Client: The target is L-rhamnose mutarotase from Photobacterium, or possibly one domain of it. Its sequence is: MKIFTKVLKINEHFNASEYIKAHQPENMWPENVAALAEIEVLDMELYLHDDTIIMTMITSDDFNHDIAMAKLATLPRQAEWEAYVAQFQGADKNQSAKDKWQPLERIYHFKTCQEFLN

My starting design is a 69-residue minibinder: NLERDRRKRAEIREILRGFYENGYIDEDLYNEAIAALDRDPREVADILKESEGYARYFAEALYAIYFGQ

In silico complex, binder last:
């Protein structure tokens, strides 16, 4: 199982209420949920704190992030889903999709420390 | 590992088909990329690097995977 953690910085153009609404179970696009499962995402959570959205994504052991994201773009309605939520994210039109979500640097990992002490 | 390499090639082939079916690449580019994949997956990145949008991002991802090692 692999864990990915990313951050999206909110700006003054971000529509938080519409972004949150779009991710609720009653408003979500079934095609996005199905597509995430297809690329072997096991779980995904979004958190809002101050001016930051944090994503955690749990995947299978064989998950290759960059290949899986490319595959995701080929699945039904995924390009439309990305365009739809982008309007709420307040992204600069010159900002690429990969520039919106930044990986977080892990500065501590308890299990690795336990293994080192063995 | 031969099994992991075979699975990765199969996945790249499916992605290329999806790109063609979604109109991200045209038939000529699709056929060229598929032929390149059969020779060497690294060539697929070179072929797609002239593209825009999703195909360009995929080329960059392939560069990171195969040339960053």
């Amino acid at each position: 199982m692999k864990i990915f953690t990313k951050v999206l910085k909110i700006n003054e153009h971000f529509n938080a209420s519409e972004y949150i609404k779009a991710h609720q179970p009653e408003n979500m696009w079934p095609e996005n949920v199905a597509a995430l499962a297809e690329i072997e995402v096991l779980d995904m959570e979004l958190y809002l704190h101050d001016d930051t959205i944090i994503m955690t994504m749990i995947t299978s052991d064989d998950f290759n992030h960059d290949i899986a994201m490319a595959k995701l773009a080929t699945l039904p309605r995924q390009a439309e889903w990305e365009a739809y939520v982008a309007q709420f994210q307040g992204a600069d039109k010159n900002q690429s999709a990969k520039d919106k979500w930044q990986p977080l640097e892990r500065i501590y990992h308890f299990k690795t420390c336990q293994e080192f002490l063995n | 590992n031969l099994e992991r390499d075979r699975r990765k090639r199969a996945e790249i082939r499916e992605i290329l088909r999806g790109f063609y079916e979604n109109g991200y690449i045209d038939e000529d580019l699709y056929n060229e990329a598929i032929a390149a994949l059969d020779r060497d997956p690294r060539e697929v990145a070179d072929i797609l690097k002239e593209s825009e949008g999703y195909a360009r991002y995929f080329a960059e991802a392939l560069y990171a995977i195969y040339f960053g090692q």

Where does it sit?

Consultant: On a mostly helical site, where the target's Ile67, Ala70, Ala73 and Thr74 offer nonpolar surface alongside the charged Asp66, Lys71, Glu82 and Lys98. Loop residues Asn64 and Ser96 also take part. The binder faces it with helices 1 and 4 and a loop. All structures and outcomes here come from a prediction model, so real binding may differ.

Client: The substitutions are all in the binder. What happens in the trial of Ala61 to Gly, in helix 4?

Consultant: The modelled interaction is about the same. Alanine rests against the target's Asp66, whereas glycine only grazes the area. The binder's Leu62 and Ile65 gain contact with target Ile67 and Asn64, respectively, perhaps compensating. The starting design remains the reference, the best so far.

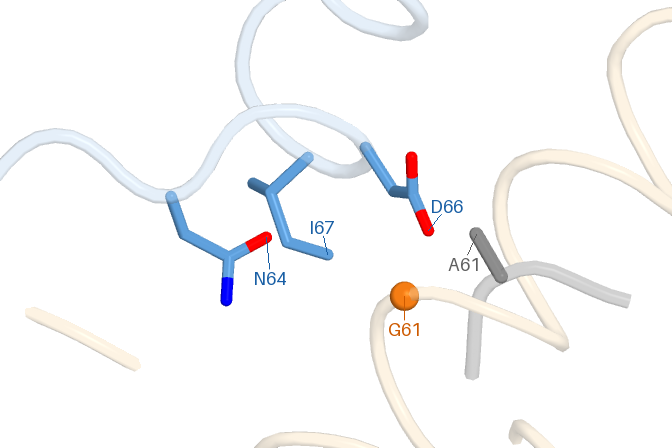
Ala61 to Gly near target Asn64, Asp66 and Ile67, with the old side chain gray, the new orange and target residues blue. These views use one predicted model apiece and draw its polar contacts as dashes; the discussion ignores those that don't recur across predictions.

Client: What about Phe19 to His in helix 1, with Phe58 to Arg in helix 4?

Consultant: The pair comes out behind in the prediction and is dropped. The phenylalanines lie against the target's Thr74 and Ala70, respectively, but the variant has no reliable placement. Polar replacements probably suit that surface poorly, though either could be responsible.

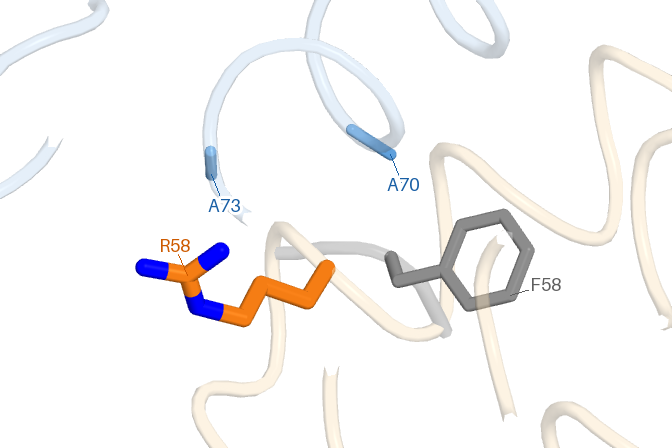
Phe58 to Arg, overlaid on the reference pose, near target Ala70 and Ala73.

Client: And Asn1 to Ser at the binder's tip, with Ile65 to Val in helix 4?

Consultant: The modelled interaction gets stronger, making this the reference. Neither residue at position 1 holds a target contact. Valine still meets the target's Ile67, and the binder's Leu62 now joins it. A shorter side chain may let the helix settle closer, but neither substitution is tested alone.

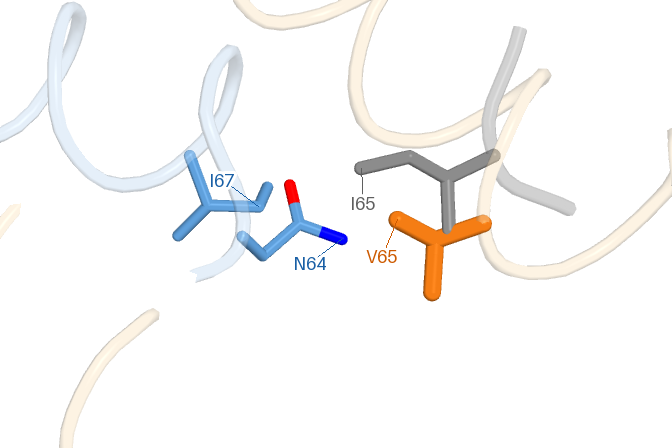
Ile65 to Val beside target Asn64 and Ile67.

Client: How does Tyr54 to Pro, in helix 4, fare?

Consultant: It falls behind in the prediction and is not kept. Proline still touches the target's Ala73, but the binder's Tyr57 loses its hydrogen bond and contact with Asp66, and Leu62 leaves Ile67. Proline lacks a backbone amide hydrogen and may distort the helix.

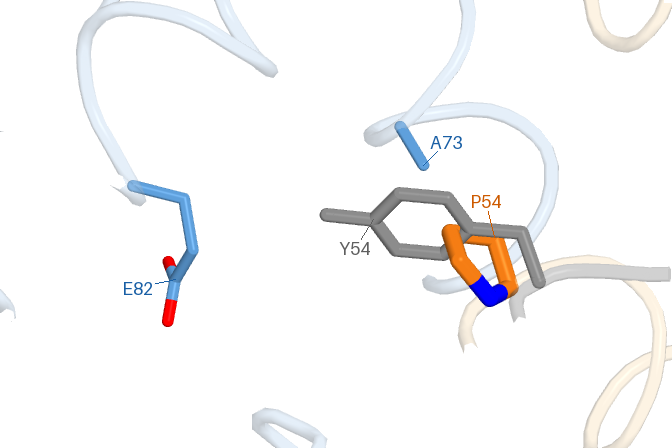
Tyr54 to Pro near target Ala73 and Glu82.

Client: What does Ile15 to Leu do in helix 1?

Consultant: The modelled interaction gets much weaker, so isoleucine stays. It nestles against the target's Ala70 and Lys71, while the leucine variant cannot be placed with confidence. The two are equally large and hydrophobic, which suggests that where the side chain branches matters.

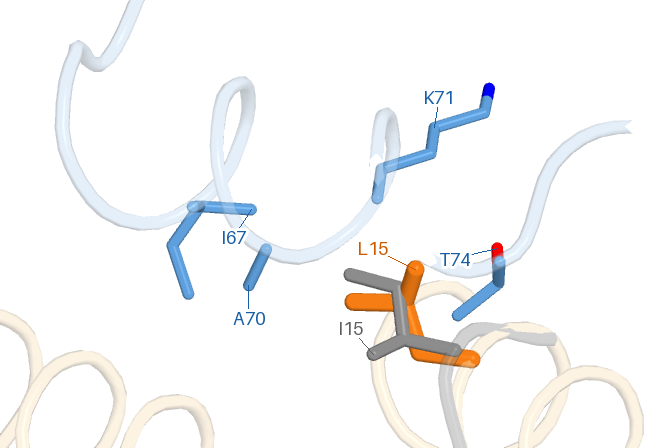
Ile15 to Leu among target Ile67, Ala70, Lys71 and Thr74.

Client: And Tyr24 to Met, in the loop after helix 1?

Consultant: That comes out behind in the prediction, and the reference stands. Tyrosine both touches the target's Ala73 and hydrogen-bonds to its backbone. Methionine keeps the touch but has no hydroxyl, and the lost bond is a likely cost. The binder's Leu62 also leaves Ile67.

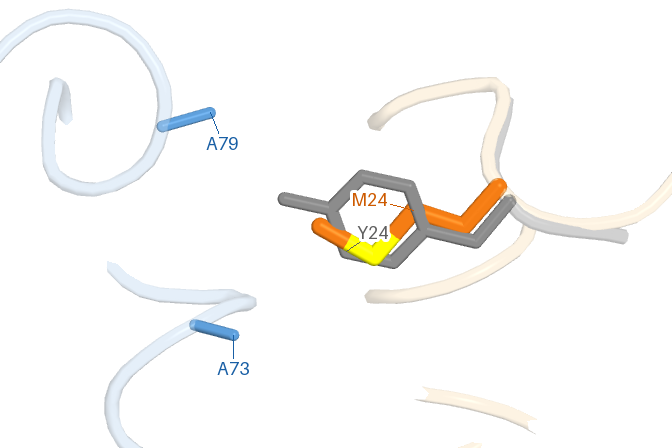
Tyr24 to Met near target Ala73 and Ala79.

Client: What about Ala61 to Leu?

Consultant: The prediction puts it far behind, so it is dropped. Alanine fits against the target's Asp66, but with leucine no dependable pose emerges. The gap is probably too narrow for a larger side chain.

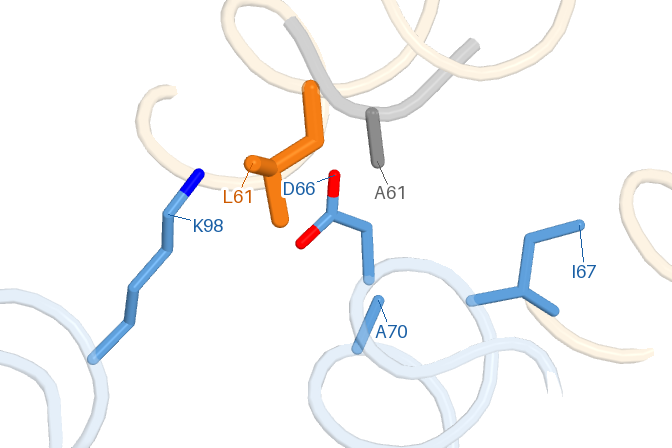
Ala61 to Leu near target Asp66, Ile67, Ala70 and Lys98.

Client: And Phe19 to Glu together with Ala61 to Trp?

Consultant: The modelled interaction weakens sharply, and neither is kept. In the reference, Phe19 covers the target's Ala70 and Thr74 and Ala61 meets Asp66; the variant's placement is uncertain. Charge on a nonpolar patch and a bulky ring in a tight space could each be to blame.

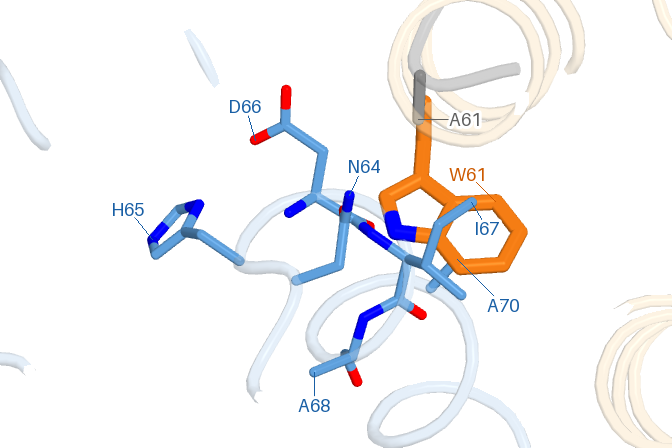
Ala61 to Trp, overlaid on the reference pose, near target Asn64, Asp66, Ile67 and Ala70.

Client: How about Tyr54 to Lys?

Consultant: It comes out ahead in the prediction and becomes the reference. Lysine's carbon chain preserves the contact with the target's Ala73, while its positive tip adds a salt bridge to Glu82. That apparently outweighs the binder's Tyr57 leaving target Met69 and Leu62 leaving Ile67.

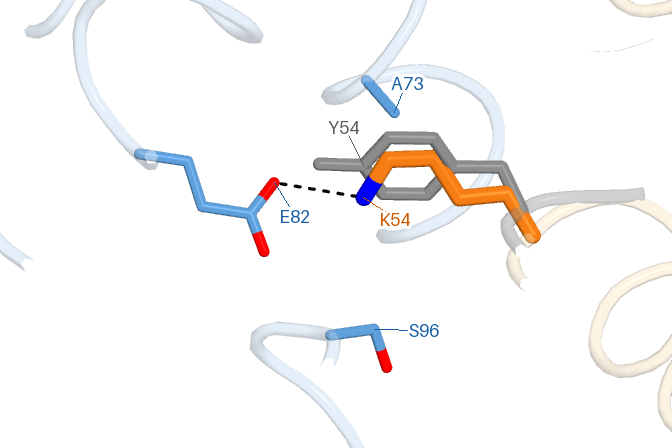
Tyr54 to Lys near target Ala73, Glu82 and Ser96.

Client: What if Tyr24 to Met comes with Glu60 to Tyr and Ala61 to Gly, both in helix 4?

Consultant: The modelled interaction is far weaker, and the set is discarded. No reliable pose remains. Methionine cannot make Tyr24's hydrogen bond to the target's Ala73, and tyrosine cannot make Glu60's salt bridge to Lys98. Those losses seem likelier causes than glycine, which is tolerated alone.

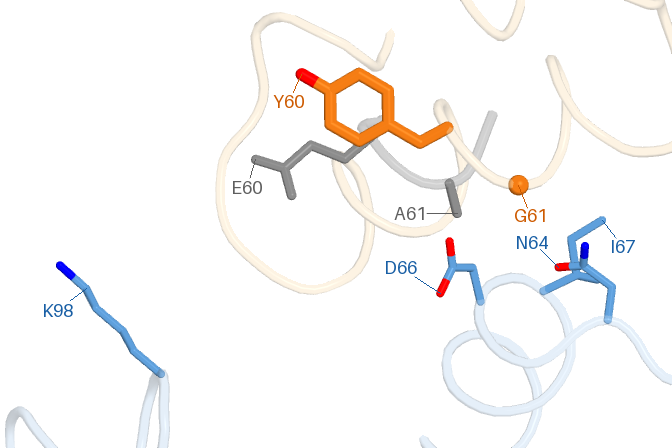
Ala61 to Gly and Glu60 to Tyr near target Asn64, Asp66, Ile67 and Lys98.

Client: And Asn22 to Leu, in helix 1?

Consultant: It lands far behind in the prediction, with no trustworthy placement, so asparagine stays. Asn22 hydrogen-bonds to the backbone of target Thr74 in the starting design, but only brushes Ala73 and Thr74 in the reference. Such light contact does not explain so large a loss.

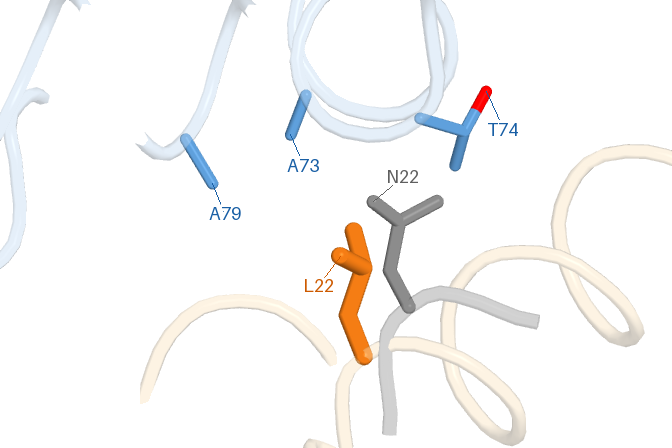
Asn22 to Leu near target Ala73, Thr74 and Ala79.

Client: What does Ala61 to Gly do on the current reference?

Consultant: The modelled interaction is essentially unchanged, and the reference stands. Alanine's contacts with the target's Asp66 and Ile67 fade to a graze. The binder's Leu62 gains contact with Ile67 as Val65 loses it, which looks like an even trade.

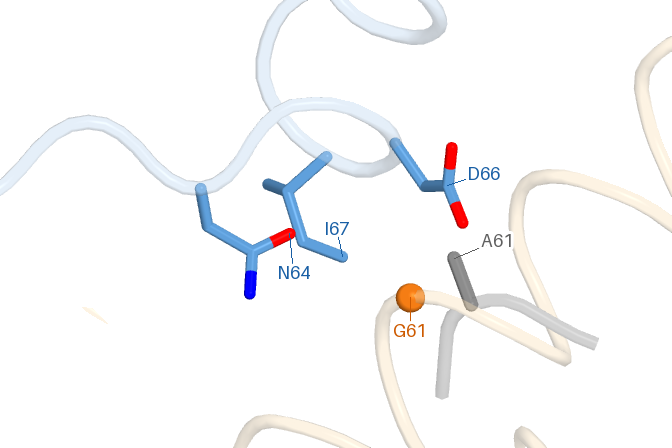
Ala61 to Gly beside target Asn64, Asp66 and Ile67.

Client: And Ala61 to Leu on this same reference?

Consultant: Again the modelled interaction gets much weaker, and leucine is dropped. Alanine's fit against the target's Asp66 and Ile67 gives way to an uncertain pose, supporting the idea that space is tight.

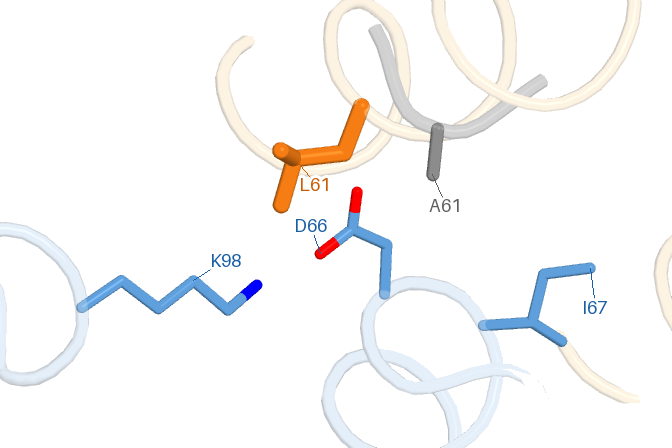
Ala61 to Leu beside target Asp66, Ile67 and Lys98.

Client: What about Ile15 to Leu, with Glu27 to Ala in helix 2 and Lys49 to Glu in helix 3?

Consultant: They come out far behind in the prediction, and none is kept. Positions 27 and 49 make no lasting target contact before or after. Leucine still reaches the target's Ala70 and Lys71, but the interface shifts. The binder's Lys54 loses Ala73 and its salt bridge to Glu82, Phe58 moves from Ile67 to Ala73, Ala64 meets Ile67, and Glu60 nears the like-charged Asp66. Leucine is the main suspect, given its result alone.

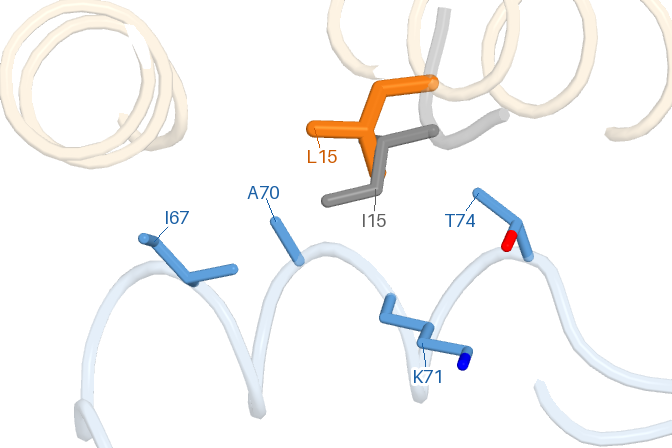
Ile15 to Leu near target Ile67, Ala70, Lys71 and Thr74.

Client: How does Lys8 to Met, in helix 1, fare?

Consultant: The modelled interaction strengthens, and this becomes the reference. Neither side chain holds a target contact here, but the binder's nearby Glu11 now leans on the target's Lys71 and forms a salt bridge with it. Removing a competing positive charge may free Glu11 to pair across the interface.

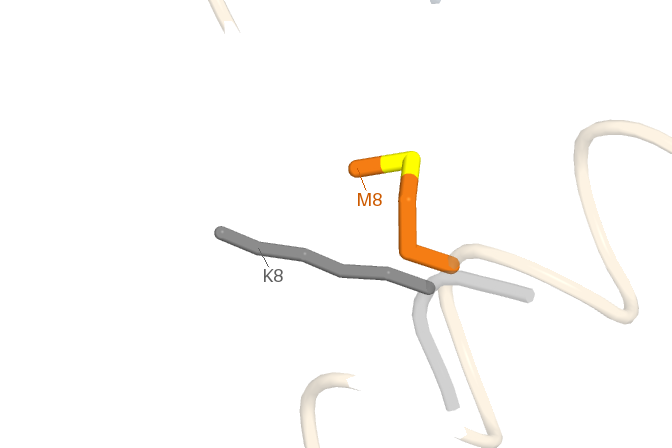
Lys8 to Met, with no target residue close enough to draw.

Client: And Ile15 to Leu, Tyr24 to His and Ala61 to Asn together?

Consultant: The prediction leaves them far behind, so the reference stays. The variant cannot be placed reliably. It alters the binder's fit against the target's Ala70 and Lys71, shortens the side chain that hydrogen-bonds to Ala73, and adds bulk beside Asp66 and Ile67. Their shares cannot be separated.

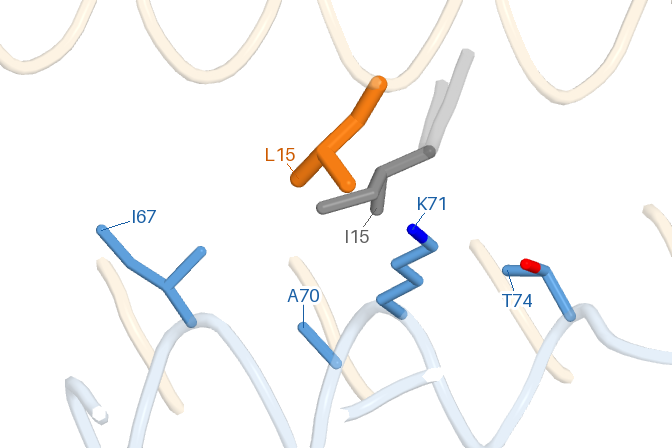
Ile15 to Leu beside target Ile67, Ala70, Lys71 and Thr74.

Client: What about Glu11 to Tyr, Phe58 to Asp and Ala61 to Glu?

Consultant: The modelled interaction gets far weaker, and all are dropped. There is no convincing pose. Tyrosine cannot keep the salt bridge to the target's Lys71, aspartate puts charge where a ring covers Ile67 and Ala70, and glutamate would crowd the negative Asp66. Any of these could contribute.

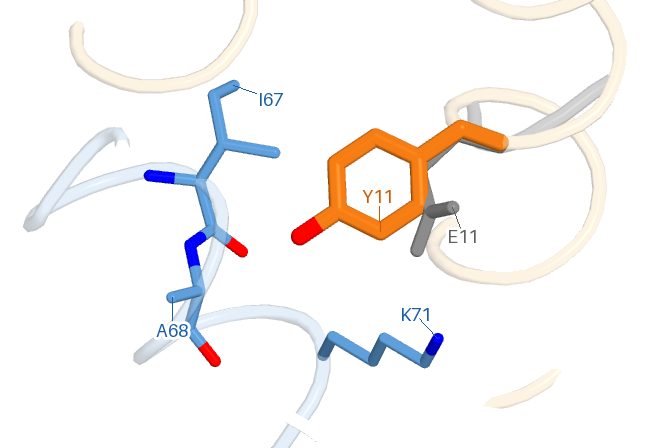
Glu11 to Tyr, overlaid on the reference pose, near target Ile67, Ala68 and Lys71.

Client: And Ala64 to Glu, in helix 4?

Consultant: It comes out about level in the prediction, leaving the reference as it is. Neither residue keeps contact with the target, so the added charge probably faces solvent.

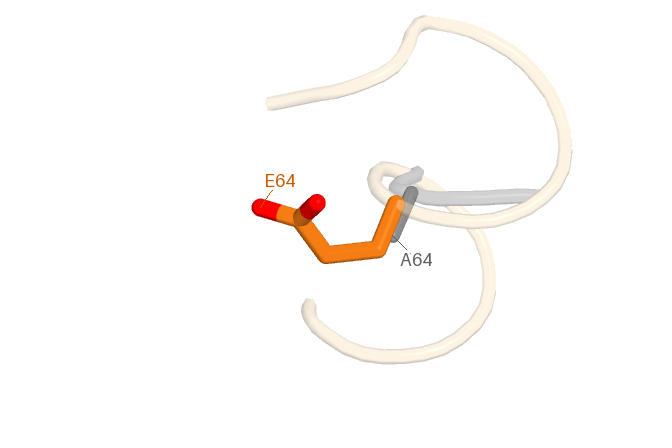
Ala64 to Glu, with no target residue near enough to show.

Client: What happens with Tyr57 to Asp, Ala61 to Gly and Leu62 to Ile, all in helix 4?

Consultant: The set comes out ahead in the prediction and becomes the reference. Tyrosine lies against the target's Ser96, Lys98 and Asp99 and hydrogen-bonds to Asp99. Aspartate instead hydrogen-bonds to Ser96 and stays against Lys98, whose positive charge may suit it. Glycine only skims Asp66 and Ile67, position 62 still just brushes Ile67, and the binder's Val65 gains contact with Asn64. Glycine alone changes little, but no single substitution can take the credit.

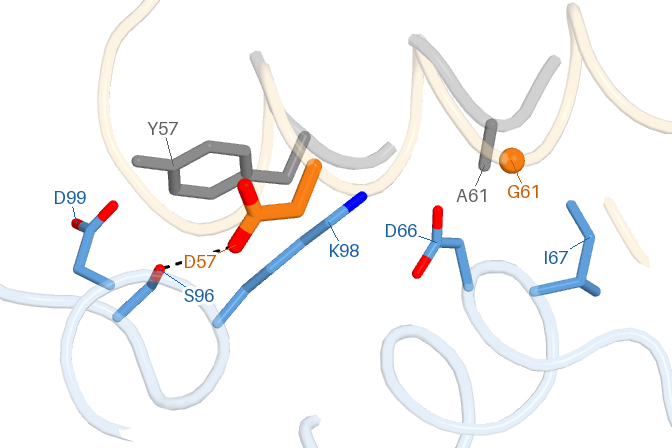
Tyr57 to Asp and Ala61 to Gly near target Asp66, Ile67, Ser96, Lys98 and Asp99.

Client: Which design is best overall?

Consultant: That last one, which is far ahead of the start in the prediction and has a confidently modelled interface. It carries Ser1, Met8, Lys54, Asp57, Gly61, Ile62 and Val65, with Met8 now touching the target's Ile67. Its sequence is: SLERDRRMRAEIREILRGFYENGYIDEDLYNEAIAALDRDPREVADILKESEGKARDFAEGIYAVYFGQ

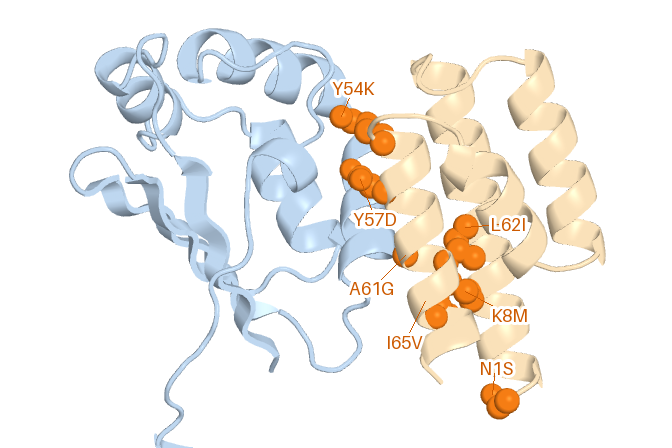
The final complex, with the target pale blue, the binder pale orange and side chains that differ from the start as orange spheres.

Client: So what does this target want from a binder?

Consultant: The predictions favor a hydrophobic center, with the binder's Ile15, Phe19 and Phe58 covering the target's Ile67, Ala70 and Thr74, and Tyr24 hydrogen-bonding to the backbone of Ala73. Around it they favor complementary partners from the binder: Glu11 for Lys71, Lys54 for Glu82, Glu60 for Lys98 and Asp57 for Ser96. The evidence is most direct for Ile15, Tyr24 and Lys54, since the others change only in combinations.

They also favor methionine over lysine at binder position 8, asparagine over leucine at 22, and alanine or glycine at 61. The things they suggest avoiding are bulk at 61, leucine at 15, proline at 54, loss of the hydrogen bond at 24 and, more tentatively, polar or charged side chains at 19 and 58.